Binder design notebook: a three-helix minibinder against N-glycosidase YbiA

Target: N-glycosidase YbiA, from Bacteria.
Target sequence: MQDTIINFYSTSDDYGDFSNFAAWPIKVDGKTWPTSEHYFQAQKFLDEKYREEIRRVSSPMVAARMGRDRSKPLRKNWESVKEQVMRKALRAKFEQHAELRALLLATAPAKTG
Starting binder sequence: MKKIILKKFKKLLKKLKKLMKKYFEELGATTAEEKIDALVKANAEFYYNSPDGEEFIDLGEKLWDMQ

Predicted structure:
């Protein structure tokens, strides 16, 4: 019953930790982001105040909802850069959390030699 | 009910995990960079191209508020 929020991302395998919503903080662009989802959603917007609002919410679900708010203008080139933004966030996540990187490399397929 | 919401949320997590495995296999992803590329694809399909992403976020927010 304790830690219920943390546990609903938990599974019988390691793939839950690979979710953008899993609570593995990342440092990107000189700031700490509670999840890769926070970073991804904030990058949709040029408004620094709104980016900070997204970074500061504790819930990645709230961050995702804020990223769907169409009352604020999206970055004009968002569709062309969004995969690069996600890749940057995920690279930081797996570089900064060595145990996650090891879990990622342990998944199939594995390098054969 | 919290139990019903959690069950639905876990079902959607299984769908996302299946997509991750699918793209790891389809791309033959063995290095960290290749697996990250696969995760980018899995996240895009789950969140951008299906109603599952919106439902996942709605259910997750409900669970977050219930703790």
């Amino acid at each position: 019953m304790q830690d219920t929020i943390i546990n609903f991302y938990s599974t019988s395998d390691d793939y839950g930790d690979f979710s953008n919503f899993a609570a593995w903080p990342i440092k990107v662009d000189g700031k700490t982001w509670p999840t890769s989802e926070h970073y991804f959603q904030a990058q949709k917007f040029l408004d620094e105040k709104y980016r900070e609002e997204i970074r500061r919410v504790s819930s990645p679900m709230v961050a995702a909802r804020m990223g769907r708010d169409r009352s604020k203008p999206l970055r004009k080139n968002w569709e062309s850069v969004k995969e690069q933004v996600m890749r940057k966030a995920l690279r930081a996540k797996f570089e900064q959390h060595a145990e996650l990187r090891a879990l990622l490399l342990a998944t199939a397929p594995a390098k054969t030699g | 009910m919290k139990k019903i919401i959690l069950k639905k949320f876990k079902k959607l997590l299984k769908k996302l995990k299946k997509l991750m495995k699918k793209y790891f296999e389809e791309l033959g992803a063995t290095t960290a960079e290749e697996k990250i590329d696969a995760l980018v694809k899995a996240n895009a399909e789950f969140y951008y191209n299906s109603p599952d992403g919106e439902e996942f976020i709605d259910l997750g927010e409900k669970l977050w508020d219930m703790q």
Every structure, contact and ranking below is computed; none has been measured in a laboratory.

Trial 1. The mutations are M20Y + N43H, made in the starting design, which serves as the first template. M20, on helix 1, packs against target residues Y15, F18 and S19. N43, on helix 2, hydrogen-bonds to target N20. The double mutant ranks higher and becomes the template. Y20 keeps its packing on Y15 and F18 and adds a hydrogen bond to the backbone of S19. H43 hydrogen-bonds to the backbone of F18 and packs on S19, N20 and L90. A likely reason is that both new side chains combine ring surface with a polar group, which suits a patch where target aromatics sit beside S19 and N20. The trial does not separate the two contributions.

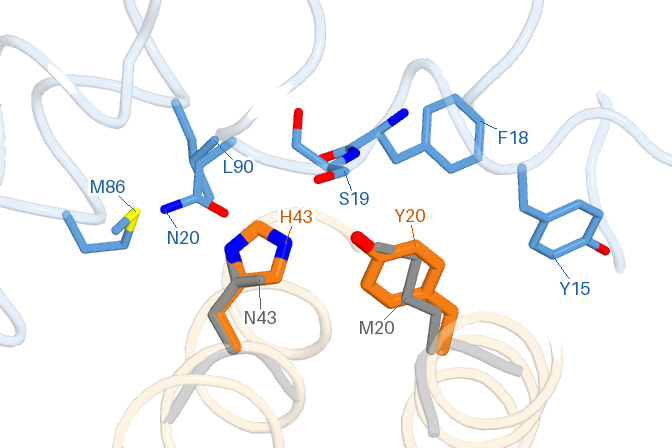
Close-up of M20Y and N43H, with the old side chains in gray, the new ones in orange and target residues Y15, F18, S19, N20, M86 and L90 in blue. Each close-up shows one of several predicted models, with close polar atoms joined by dashes; a bond that most other predictions lack is treated as absent in the text.

Trial 2. Four mutations come together: L39I + Y47F + G60A + E61K. On helix 2, L39 packs on target F18, L90 and F94, while Y47 packs on F21 and hydrogen-bonds to S19. On helix 3, G60 makes only slight contact with I5 and M61, and E61 forms a salt bridge with R65. By the score the new design is superior, and it replaces the template. I39 holds the same three contacts as before, and F47 keeps F21 but gives up the hydrogen bond. A60 now packs on M61. K61 reaches M61 and V62, though its positive charge lies close to that of R65. Added nonpolar contact around M61 may help, but the four effects cannot be told apart, and the loss of a salt bridge is not an obvious benefit.

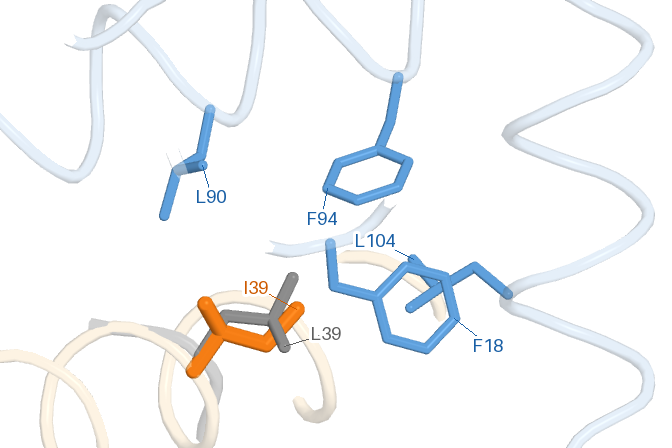
Close-up of L39I with target residues F18, L90, F94 and L104.

Trial 3. The mutations are T30N + K61E, the second restoring the starting residue. T30, in the loop between helices 1 and 2, packs on target P109, A110 and K111. K61 packs on M61, V62 and R65. Predicted binding is weaker, so the template stays. N30 makes only slight contact with L105 and P109, and E61 regains its salt bridge with R65 while losing M61 and V62. The thinner loop contact may be part of the cost, but the pair leaves the blame undivided. The regained salt bridge, at least, does not make up the difference.

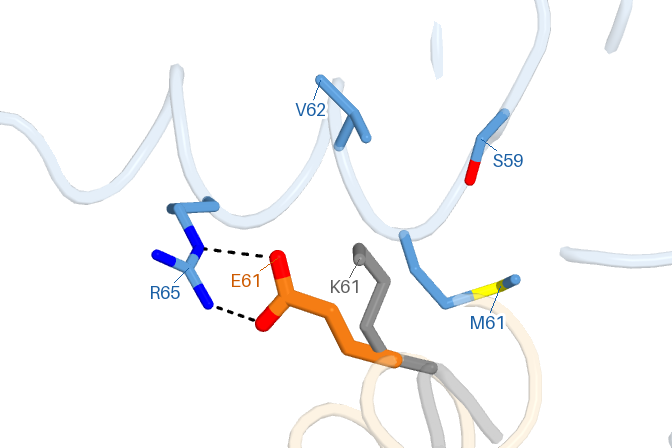
Close-up of K61E with target residues S59, M61, V62 and R65.

Trial 4. A single mutation, K35F, is tested. K35, on helix 2, hydrogen-bonds to the backbone of target L104, T107 and P109 and to the T107 side chain, and also packs on L104. This mutation is predicted to weaken binding greatly, and the template is kept. F35 packs on L104, L105, T107 and A108, but every hydrogen bond from this position is gone, and T30 loses its packing on the target's end. The probable reason is that phenylalanine's side chain cannot hydrogen-bond, so the polar backbone here goes unanswered despite the greasy neighbours.

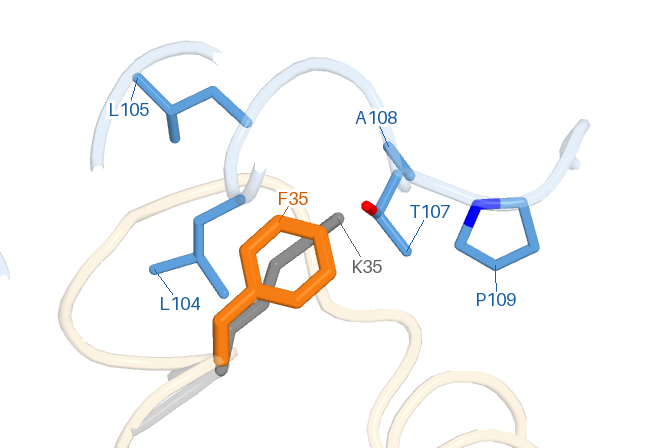
Close-up of K35F with target residues L104, L105, T107, A108 and P109.

Trial 5. The mutations are K17L + A29M. K17, on helix 1, forms a salt bridge with target D13, hydrogen-bonds to T11 and packs on Y15. A29, in the loop, only grazes P109. The pair ranks far lower, and the template is unchanged. L17 still packs on D13 and Y15 but has no charge or hydrogen bond to offer, while M29 gains nothing beyond the same slight touch. Y20 also loses its hydrogen bond to the S19 backbone. Loss of the charge pairing with D13 is a reasonable suspect, though A29M is not cleared.

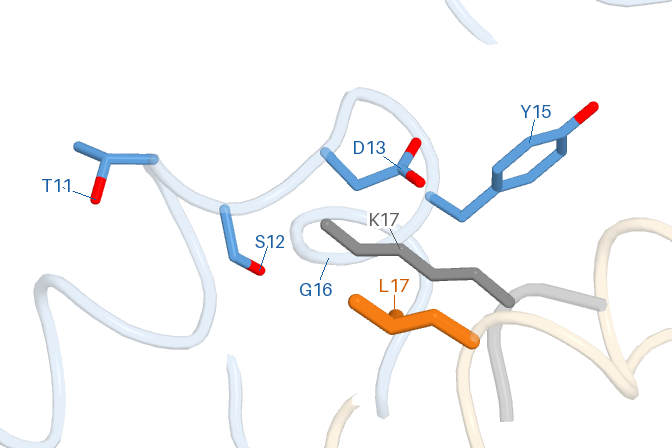
Close-up of K17L with target residues T11, S12, D13, Y15 and G16.

Trial 6. A32K stands alone. A32, on helix 2, lies lightly against target R101, L104 and L105. The result is inferior by the score, and the template stays. K32 forms a salt bridge with E95, while nearby K35 exchanges its hydrogen bond to the T107 side chain for one to the L105 backbone. The contacts do not plainly explain the drop. They show only that a new salt bridge does not guarantee a better prediction.

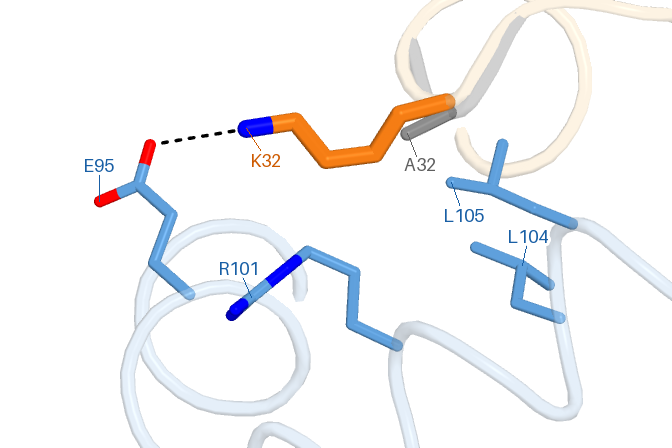
Close-up of A32K with target residues E95, R101, L104 and L105.

Trial 7. Two helix 3 positions change: D58Y + K61Y. D58 forms salt bridges with target R65 and R68, and K61 packs on M61, V62 and R65. Predicted binding is weaker, and the template holds. Y58 has no steady contact with the target. Y61 packs on M61 and R65 and hydrogen-bonds to R65, but loses V62. The likeliest cost is the acid at 58, since a neutral tyrosine cannot pair with the two arginines, although K61Y may contribute.

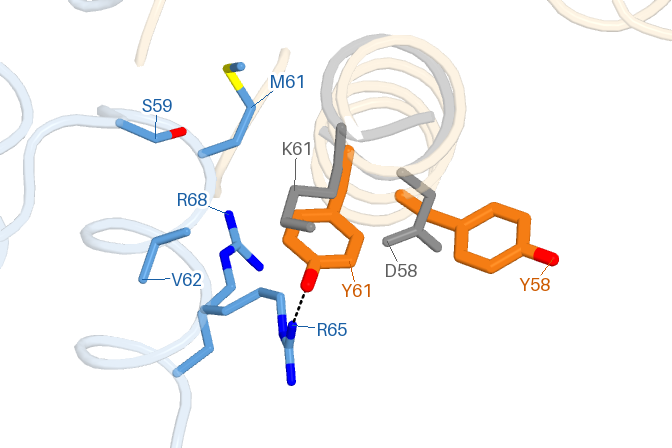
Close-up of D58Y and K61Y with target residues S59, M61, V62, R65 and R68.

Trial 8. The mutations are K35I + D37E, both on helix 2. K35 makes the hydrogen bonds to L104, T107 and P109 described in trial 4, and D37 forms a salt bridge with target R87. The double mutant ranks far lower, leaving the template in place. The model no longer places this binder reliably on the target, so there are no new contacts to interpret. Isoleucine, like the phenylalanine of trial 4, cannot supply lysine's hydrogen bonds, which fits the result. D37E keeps the negative charge, and its share is unknown.

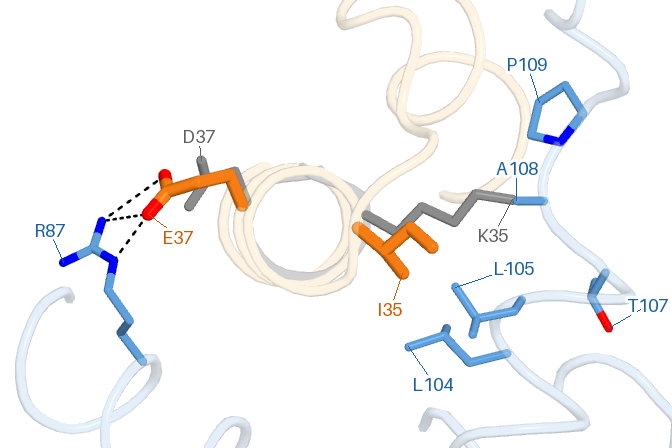
Close-up of K35I and D37E with target residues R87, L104, L105, T107, A108 and P109.

Trial 9. H43N + F47Y returns two helix 2 positions to their starting residues. In the template, H43 packs on target S19 and F47 packs on F21. Predicted binding is much weaker, and the template is retained. N43 only brushes N20, M86 and L90. Y47 still packs on F21 and gains a hydrogen bond from its own backbone to R68, while Y20 loses its bond to the S19 backbone. Asparagine's smaller side chain offers less packing surface than histidine, a plausible part of the cost. The contacts give no clear case against Y47.

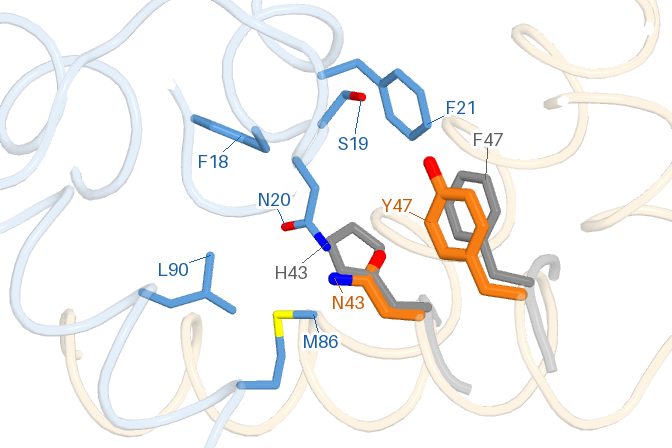
Close-up of H43N and F47Y with target residues F18, S19, N20, F21, M86 and L90.

Trial 10. A44F is a single mutation on helix 2, at a position where alanine has no steady contact with the target. It is superior by the score and becomes the template. F44 packs on target F40, K82, E83 and M86. Nearby, H43 now packs on M86 and Y48 hydrogen-bonds to Q41. Because nothing else is mutated, the gain belongs to this substitution. The probable reason is that a large aromatic side chain covers nonpolar surface, notably F40 and M86, that alanine is too small to reach.

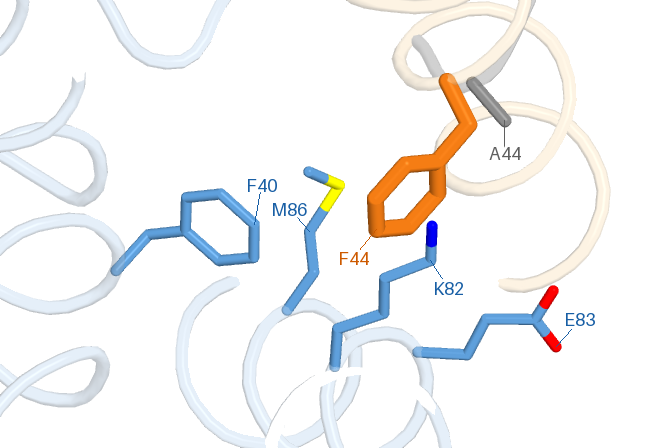
Close-up of A44F with target residues F40, K82, E83 and M86.

Trial 11. Four mutations are combined: E33D + H43Q + A60G + K61E. E33 forms a salt bridge with target R91. H43 packs on S19, M86 and L90 and hydrogen-bonds to N20. A60 packs on M61, and K61 on M61, V62 and R65. The score barely moves, and the template stays. D33 keeps the R91 salt bridge, Q43 keeps both M86 and the N20 hydrogen bond, G60 scarcely meets M61, and E61 pairs with R65. The main interactions at 33 and 43 survive in altered form, which may explain the level result, though opposing effects could also cancel.

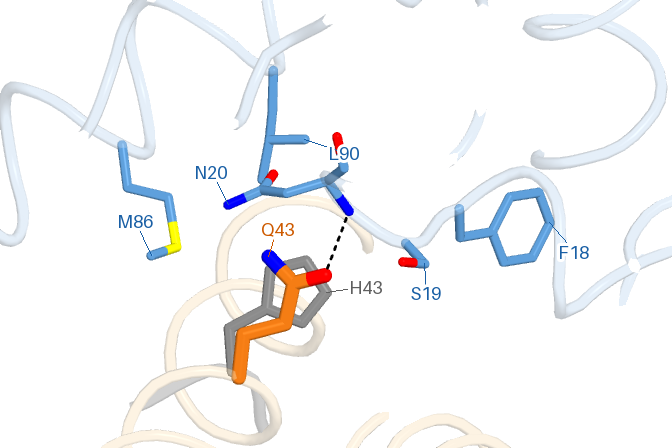
Close-up of H43Q with target residues F18, S19, N20, M86 and L90.

Trial 12. The mutations are L6S + A32G + E33Y + V40I. L6, on helix 1, has no steady target contact, and A32 touches R101, L104 and L105 lightly. E33 forms its salt bridge with R91, and V40 packs on E83, M86 and R87. This design is predicted to bind far more weakly, and the template remains. S6 and G32 make only slight contacts. Y33 packs on R91 and hydrogen-bonds to it, and I40 trades E83 for L90. Losing the negative charge opposite R91 may matter, but four simultaneous mutations prevent a firm assignment.

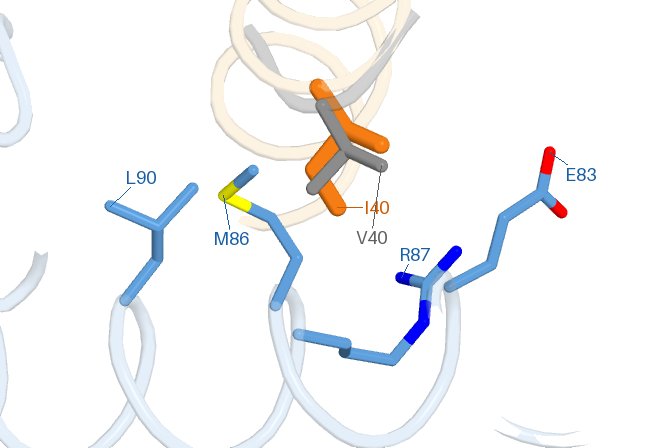
Close-up of V40I with target residues E83, M86, R87 and L90.

Trial 13. The mutations are F47L + L63R. F47 packs on target F21 and hydrogen-bonds through its backbone to R68. L63, on helix 3, has no steady contact with the target. Predicted binding is essentially unchanged, so the template is not replaced. L47 still packs on F21 but loses the backbone bond, while R63 forms a salt bridge with D14. Leucine is also nonpolar, which probably lets it stand in against F21, though R63 could be masking a small loss.

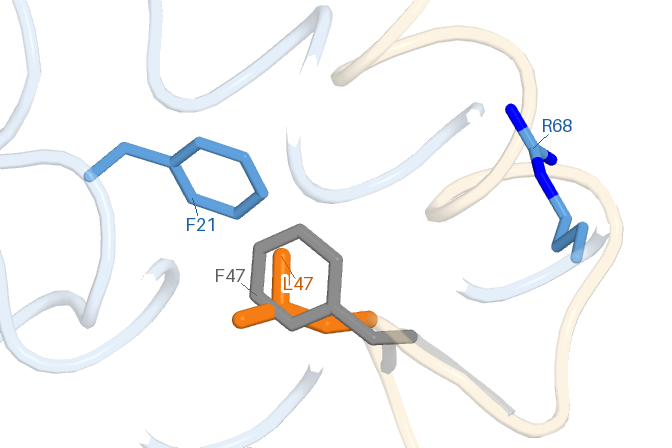
Close-up of F47L with target residues F21 and R68.

Trial 14. I57S + Q67N is next. I57, on helix 3, packs on target F21, M61, A64 and R68. Q67, at the binder's tail, packs on M1 and hydrogen-bonds to the backbone of M1 and Q2. The pair ranks lower, and the template stands. S57 retains only F21, and N67 has no steady contact. Serine is small and polar, so it probably covers this largely nonpolar patch poorly. The lost tail contacts may add to the penalty.

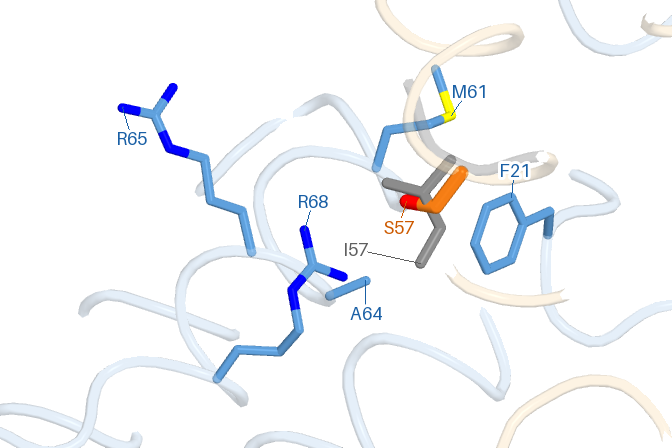
Close-up of I57S with target residues F21, M61, A64, R65 and R68.

Trial 15. The mutations are F9L + L16T + D37N + F44R. F9 packs on target F8, L16 lies close to S19, D37 forms a salt bridge with R87, and F44 packs on F40, K82, E83 and M86. By the score this combination is far inferior, and the template is kept. L9 and T16 have no steady contact, N37 keeps only a hydrogen bond to R87, and R44 is reduced to a salt bridge with E83. Lost packing and a lost charge at 37 both fit the drop, but their shares cannot be separated.

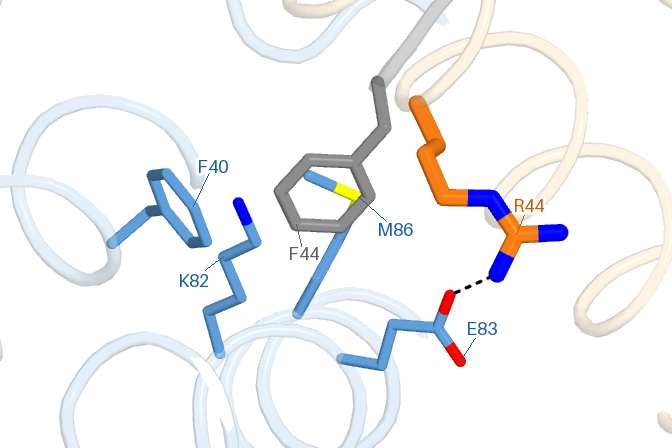
Close-up of F44R with target residues F40, K82, E83 and M86.

Trial 16. Both mutations, K2Y + L13I, are on helix 1. K2 has no steady target contact, and L13 makes slight contact with F8 and G16. The ranking is about level with the template, which is not replaced. Y2 still makes no steady contact, while I13 packs on Y9. Exchanging one nonpolar side chain for another at the edge of the interface probably changes little.

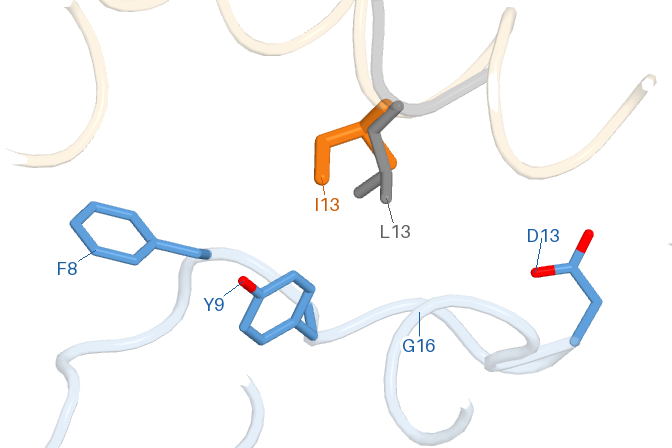
Close-up of L13I with target residues F8, Y9, D13 and G16.

The best design is therefore the one from trial 10. It carries M20Y, L39I, N43H, A44F, Y47F, G60A and E61K, and its predicted binding is far stronger than the starting design's.
Final binder sequence: MKKIILKKFKKLLKKLKKLYKKYFEELGATTAEEKIDAIVKAHFEFFYNSPDGEEFIDLAKKLWDMQ

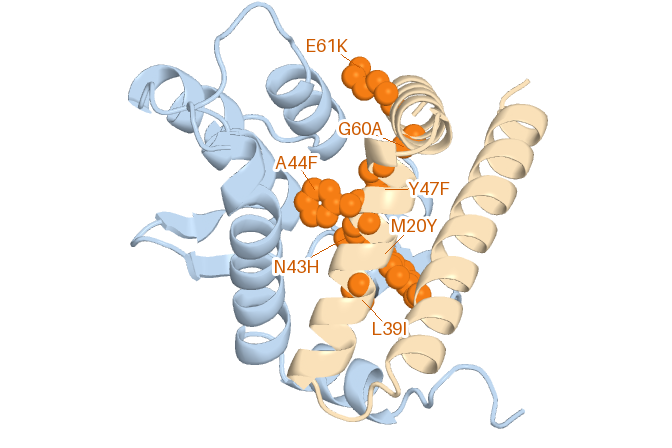
The whole final complex, with the target in pale blue, the binder in pale orange and the side chains that differ from the start as orange spheres.

What this target wants from a binder, as far as the predictions go, is a greasy helix 2 flanked by well-placed charges. Position 35 favors lysine, which hydrogen-bonds around target L104 and T107; phenylalanine alone there is heavily penalized, and isoleucine fails in a pair. Position 44 favors a large aromatic against F40 and M86. Position 47 wants a nonpolar side chain against F21, with phenylalanine and leucine both acceptable in the combinations tried. Position 43 seems to suit histidine or glutamine better than asparagine, and tyrosine at 20 fits well beside Y15 and F18. Position 57 appears to need nonpolar bulk.

Among the charges, the predictions favor K17 facing D13, an acid at 33 facing R91, D37 facing R87 and D58 facing R65, though each was tested only alongside other mutations. Position 61 remains unsettled: lysine arrived with a gain, yet glutamate appears in both a weaker and a level design. What to avoid is replacing a paired charge or K35 with a nonpolar residue, trimming side chains that cover nonpolar surface, and assuming that any added salt bridge will help, as A32K shows.